Tuning an antibody against a ricin B lectin domain-containing protein

The starting design is an antibody Fv that sits across several strands and neighbouring loops of its target, a ricin B lectin domain-containing protein from Herbiconiux. All structures and binding effects described here are predicted by computation, and none has been measured.

Target sequence: MSQLTSLDRLPWRHGDRTHYEHGGQRYFLAASNGTTWVLGDGDTGRTLAILRVDENQGTQHWTLRGPAHDLSGESWLLLLAAV

Starting design: VH: EVQLVESGGGLVQPGGSLRLSCAASGYTFTDYYINWVRQAPGKGLEWVGWIYPGDGETTYAADFKRRFTFSLDTSKSTAYLQMNSLRAEDTAVYYCAKNHLGGIVGVQVLDVWGQGTLVTVSS VL: DIQLTQSPSSLSASVGDRVTITCSASQDVYFGLNWYQQKPGKAPKVLIYFIEDLLSGVPSRFSGSGSGTDFTLTISSLQPEDFATYYCQQFYEYPATFGQGTKVEIK

Residues are numbered sequentially along each chain, and those marked heavy or light belong to the antibody. CDR-H3 supplies the heavy chain's contacts, hydrogen bonding to target His14, Arg17, Gly45 and Thr47 and laying heavy Ile104 against target Phe28 and Val38. The light chain sets aromatic rings around target Ile50 and Pro67, and two acidic side chains beside target Arg52.

Round 1. What does heavy I104T do?

Prediction: The modelled interaction gets far weaker, and the starting design is kept. Heavy Ile104 rests against target Phe28 and Val38, whereas the threonine variant cannot be placed reliably on the target. A smaller, more polar side chain is probably a poor partner for this hydrophobic patch.

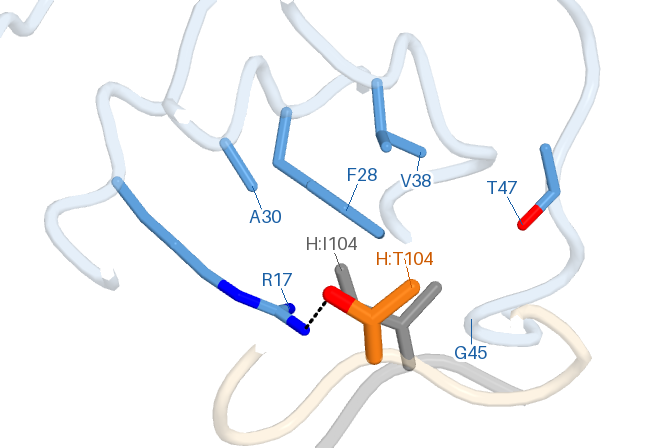
Heavy I104T is shown with the old side chain in gray, the new one in orange and target residues, including Phe28, Ala30 and Val38, in blue. Only one of the repeated predictions is pictured each time, with dashes for its possible hydrogen bonds; the text follows the consensus of the predictions, so the two can differ.

Round 2. How do heavy G102P/L110F and light Y30F fare together?

Prediction: This variant is predicted to bind better and becomes the best design so far. Heavy Pro102 keeps glycine's backbone hydrogen bond to target Arg17 and adds packing against target Gly15. Its ring may also stiffen the loop. Light Phe30 covers target Pro67 as tyrosine does, and heavy position 110 has no lasting contact either way. The proline offers a plausible explanation, but the gain belongs to the three mutations as a set.

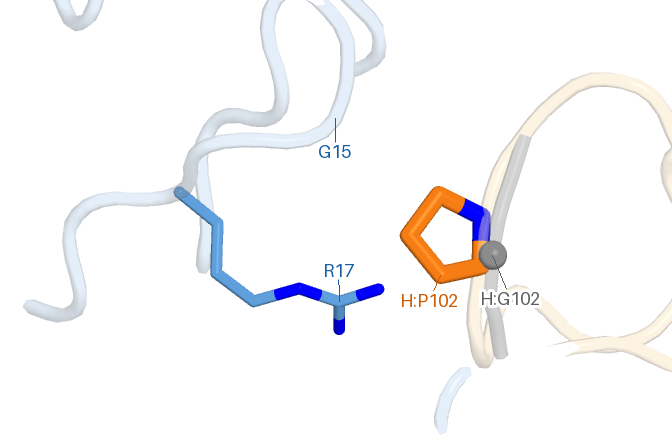
Heavy G102P is shown with target Gly15 and Arg17.

Round 3. What happens with heavy H100F?

Prediction: Modelled binding stays about the same, so the mutation is not adopted. Both residues lie against target His14 and make a backbone hydrogen bond with it, which suggests that either flat ring can serve here.

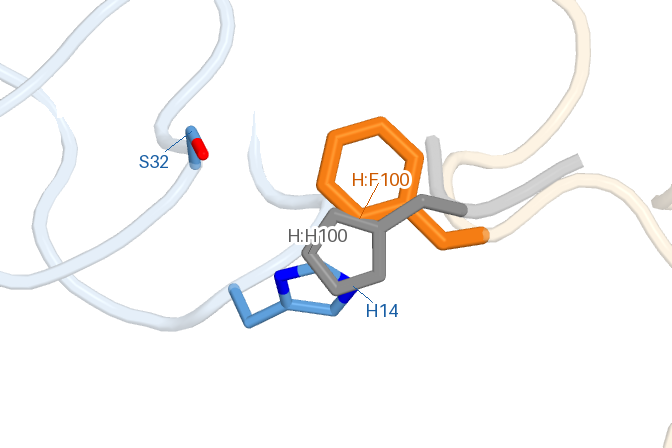
Heavy H100F appears beside target His14 and Ser32.

Round 4. What follows from heavy H100Q/P102L with light F31I?

Prediction: The combination is predicted to bind far worse and is dropped. In the best design so far, heavy His100 meets target His14, heavy Pro102 meets target Gly15 and Arg17, and light Phe31 spreads over target Thr47, Ala49, Ile50 and Gly66. The variant has no dependable bound arrangement to compare. Removing two aromatic rings and a rigid proline could cost both packing and loop shape, though no single mutation can be blamed.

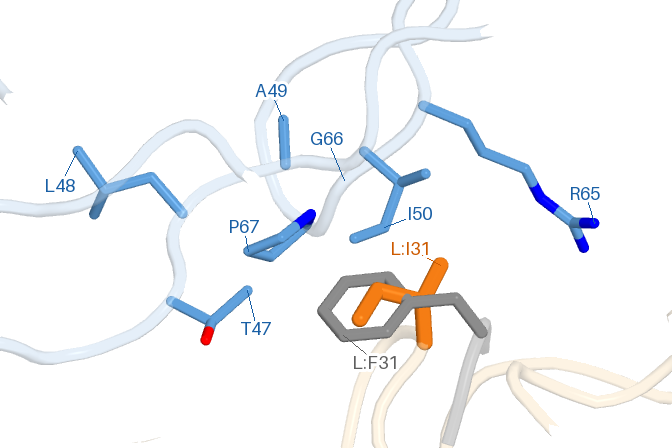
Light F31I is shown among target residues including Thr47, Ala49, Ile50 and Gly66.

Round 5. How does light F30L affect the interface?

Prediction: The modelled interaction weakens, and phenylalanine stays. Leucine still reaches target Pro67 and also contacts target Gly66, but light Tyr92 loses its own contact with that proline. An aromatic ring at light position 30 may help arrange both antibody side chains around it.

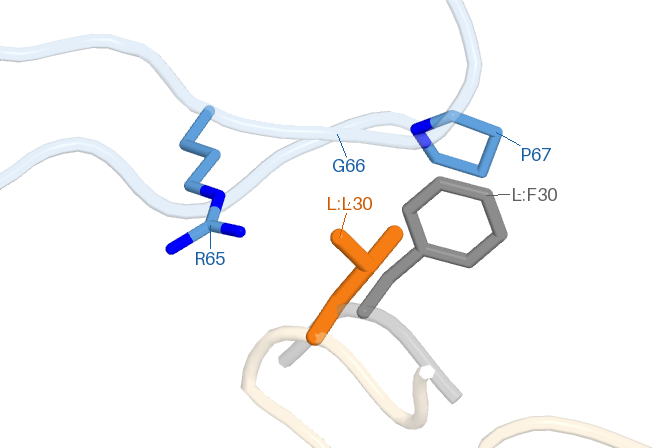
Light F30L is drawn with target Arg65, Gly66 and Pro67.

Round 6. What is the effect of light Y49N/F50Y?

Prediction: The pair is predicted to bind worse and is set aside. Light Tyr49, a framework residue, hydrogen bonds to target Ser32 and Asn33, while the shorter asparagine only grazes Ser32. At light position 50, tyrosine keeps the packing on target Thr36 and Ile50 and the backbone hydrogen bond to target Arg52, but loses target Val38. Either loss could contribute.

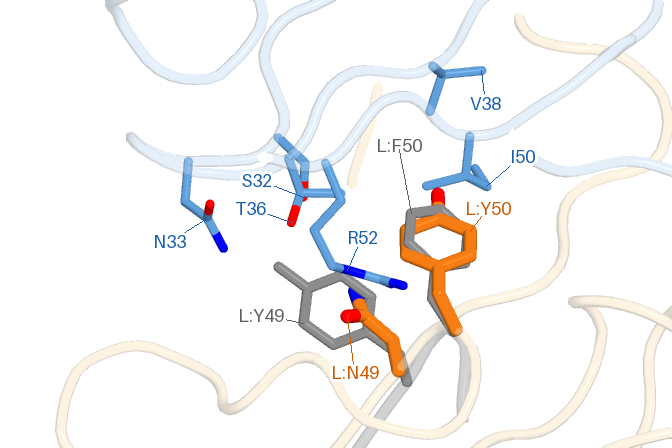
Light Y49N/F50Y is shown with target Ser32, Asn33, Thr36, Val38, Ile50 and Arg52.

Round 7. What about heavy V105N with light D53S?

Prediction: A much weaker modelled interaction results, so neither mutation is kept. Beforehand, heavy Val105 lies against target Gly45 with a hydrogen bond between their backbones, and light Asp53 makes a hydrogen bond to target Thr36 and a salt bridge with target Arg52. The variant's position on the target is uncertain. Serine cannot form that salt bridge, a likely cost, but its effect cannot be separated from the asparagine's.

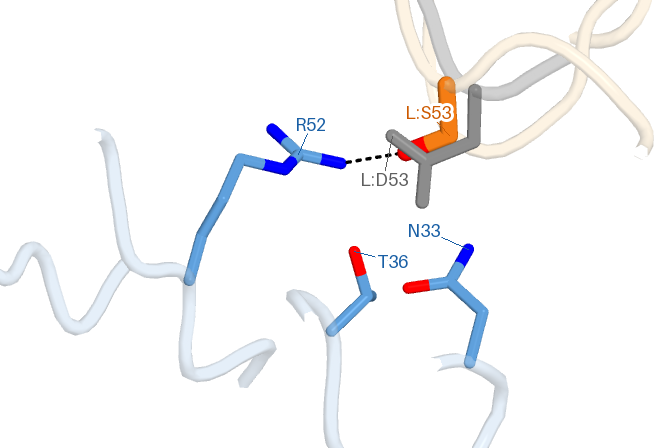
Light D53S appears with target Asn33, Thr36 and Arg52.

Round 8. How does the design respond to light F31N/Y49L/F50P?

Prediction: It is predicted to bind far worse, and the best design so far is unchanged. The mutations remove both phenylalanine rings that meet target Ile50, along with the tyrosine that hydrogen bonds to target Ser32 and Asn33. No trustworthy bound structure emerges. The smaller replacements presumably cannot cover the same surface, and proline may distort the backbone, but their individual shares are unknown.

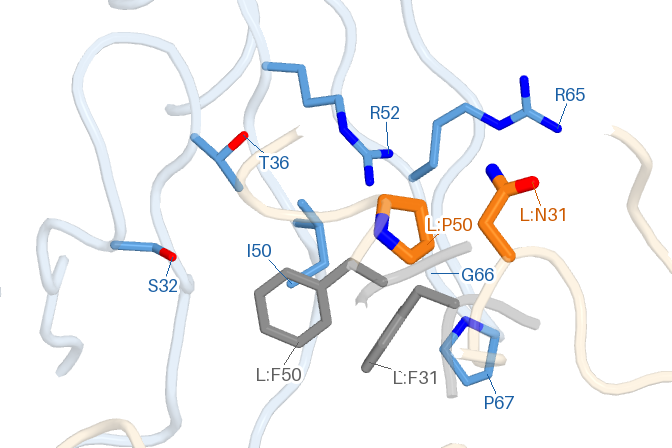
Light F31N/F50P, with the variant laid onto the earlier design's pose, is shown near target residues including Thr36, Ile50, Arg52 and Gly66.

Round 9. What does heavy V107Y bring?

Prediction: The modelled interaction gets weaker, so valine is retained. Heavy Val107 sits against target Thr47, while tyrosine finds no consistent contact. This spot seems to suit a compact side chain better than a large ring.

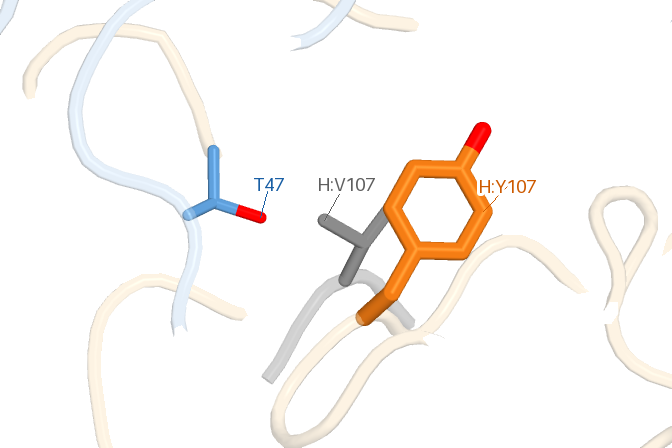
Heavy V107Y is shown beside target Thr47.

Round 10. What comes of heavy N99D?

Prediction: The variant is predicted to bind better and is carried forward. Neither asparagine nor aspartate holds a contact with the target, although light Asp53 gains a hydrogen bond to target Asn33. The new charge might shift how the loops settle, but the contacts offer no direct explanation.

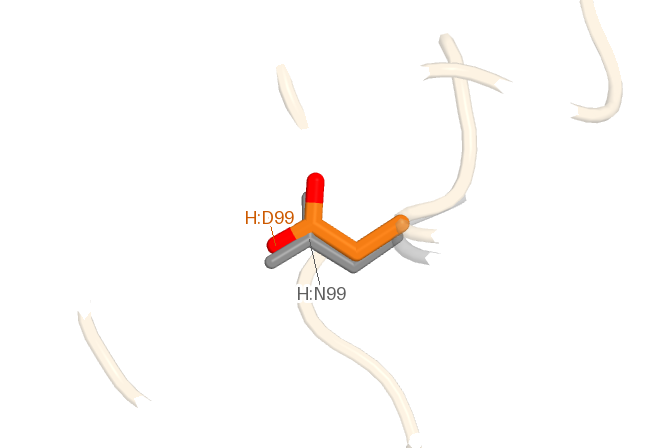
Heavy N99D is shown with no target residue close enough to draw.

Round 11. How does heavy H100F/L101H perform?

Prediction: The modelled interaction gets stronger, and both mutations join the best design so far. Heavy Phe100 preserves the contacts with target His14. Heavy His101 packs against target His14 and Ser32 as leucine does, and adds a hydrogen bond to Ser32. Heavy Val105 also picks up a backbone hydrogen bond to target Thr47. Since H100F alone makes little difference in round 3, L101H is the likelier source of the gain, perhaps because histidine can both pack and hydrogen bond, though it is not tested alone.

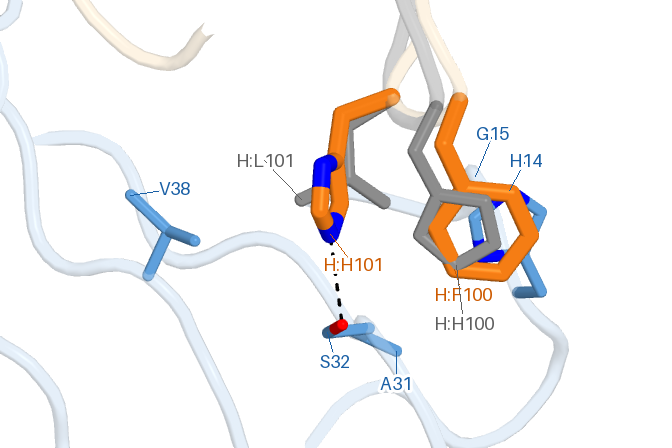
Heavy H100F/L101H is drawn with target residues including His14, Gly15 and Ser32.

Round 12. What happens with heavy E57D?

Prediction: Modelled binding is essentially unchanged, and glutamate stays. This CDR-H2 position makes no sustained contact with the target in either form, so shortening the side chain while keeping its charge probably matters little.

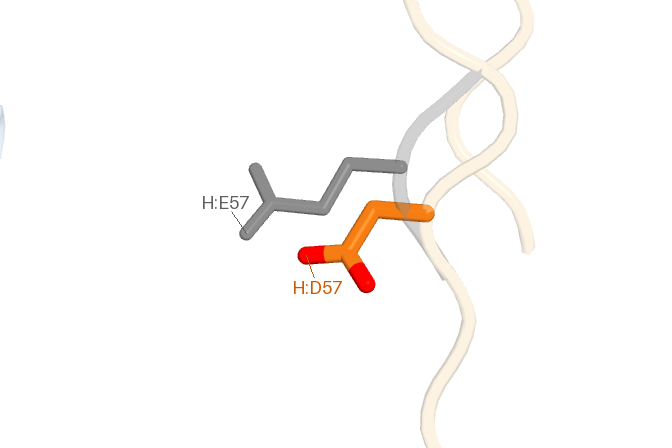
Heavy E57D is shown with no target residue near enough to include.

Round 13. What is the effect of heavy V105E?

Prediction: The design is predicted to bind better, and the mutation is kept. The contacts do not explain why. Valine packs against target Gly45 and makes backbone hydrogen bonds with target Gly45 and Thr47, whereas glutamate merely brushes Thr47. Light Phe30 also loses a contact with target Gly66. Attraction to nearby target Arg46 is conceivable, but no salt bridge appears.

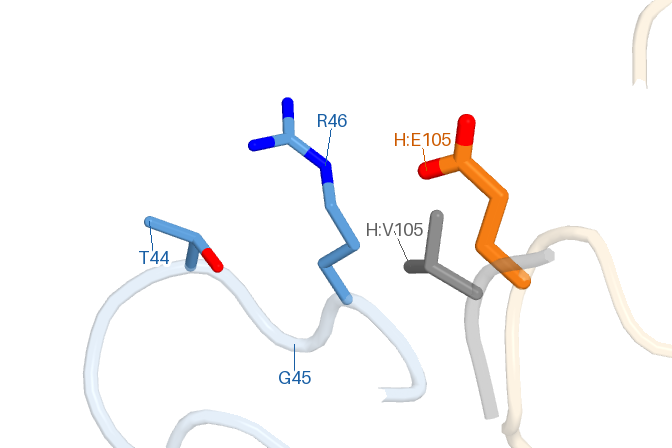
Heavy V105E appears with target Thr44, Gly45 and Arg46.

Round 14. How does light F30T fare?

Prediction: The modelled interaction becomes far weaker, and the mutation is discarded. Phenylalanine rests on target Pro67, but threonine only skims target Arg65, Gly66 and Pro67. Light Phe31 gains a contact with target Arg65, while light Tyr92 again loses target Pro67. Together with round 5, this suggests that the proline prefers an aromatic face, with leucine a poorer substitute and a small polar residue poorer still.

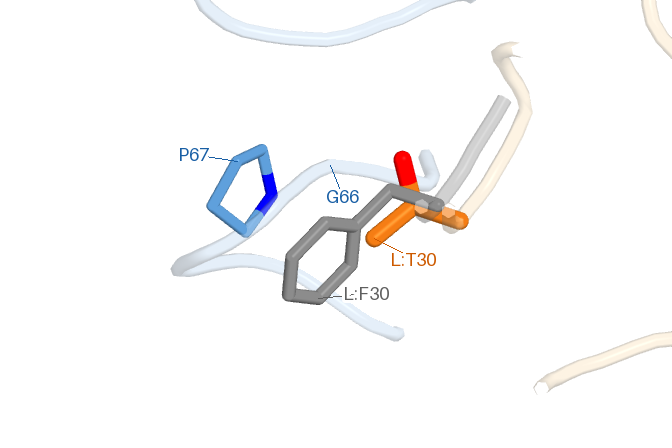
Light F30T is shown with target Gly66 and Pro67.

Round 15. What does light E52D do?

Prediction: This variant is predicted to bind far worse, so glutamate remains. Both acids form a salt bridge with target Arg52, but only glutamate also packs against it. Its extra methylene group probably lets it lie alongside the arginine, so length appears to matter even when charge is conserved.

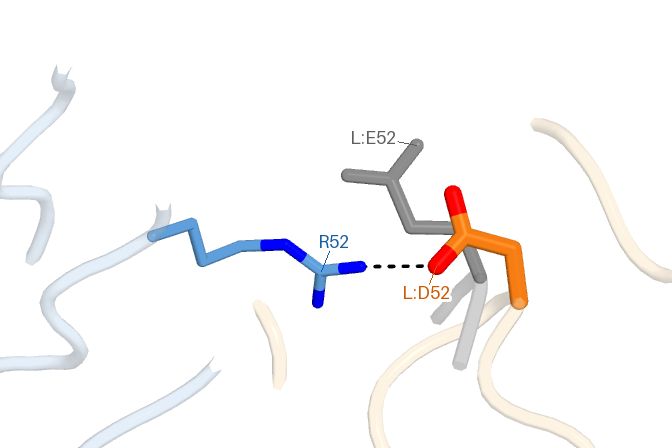
Light E52D is drawn beside target Arg52.

The best design overall carries heavy N99D/H100F/L101H/G102P/V105E/L110F and light Y30F. It is predicted to bind far better than the starting design, and its interface is modelled with confidence.

Final design: VH: EVQLVESGGGLVQPGGSLRLSCAASGYTFTDYYINWVRQAPGKGLEWVGWIYPGDGETTYAADFKRRFTFSLDTSKSTAYLQMNSLRAEDTAVYYCAKDFHPGIEGVQVFDVWGQGTLVTVSS VL: DIQLTQSPSSLSASVGDRVTITCSASQDVFFGLNWYQQKPGKAPKVLIYFIEDLLSGVPSRFSGSGSGTDFTLTISSLQPEDFATYYCQQFYEYPATFGQGTKVEIK

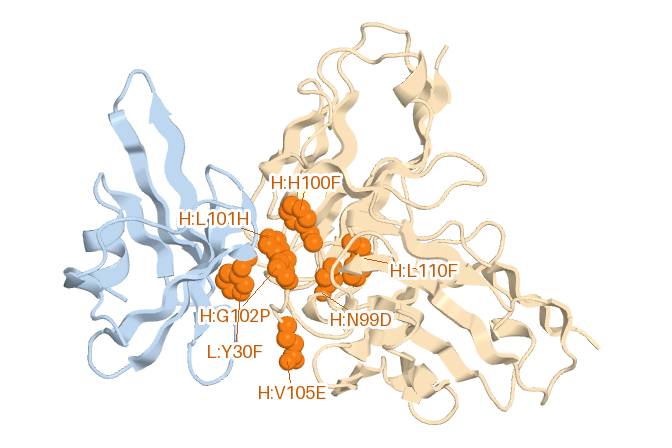
The whole final complex shows the target in pale blue and the antibody in pale orange, with side chains that differ from the start as orange spheres.

On the heavy chain, the predictions favor hydrophobic Ile104 against target Phe28 and Val38, and compact Val107 against target Thr47. The preferred combinations also place a ring at heavy position 100 on target His14, a hydrogen-bonding histidine at heavy 101 by target Ser32, and proline at heavy 102 by target Gly15 and Arg17. Acidic residues are favored at heavy 99 and 105, for reasons that remain unclear.

On the light chain, the predictions favor an aromatic residue at position 30, joining Tyr92 on target Pro67, and the full length of Glu52 against target Arg52. Evidence from combined mutations also supports keeping light Phe31 and Phe50 around target Ile50, light Tyr49 by target Ser32 and Asn33, and light Asp53 by target Arg52. The changes to avoid are those that make heavy 104 small and polar, put a bulky ring at heavy 107, strip the light chain's contacting rings, or shorten or neutralize the acids facing target Arg52.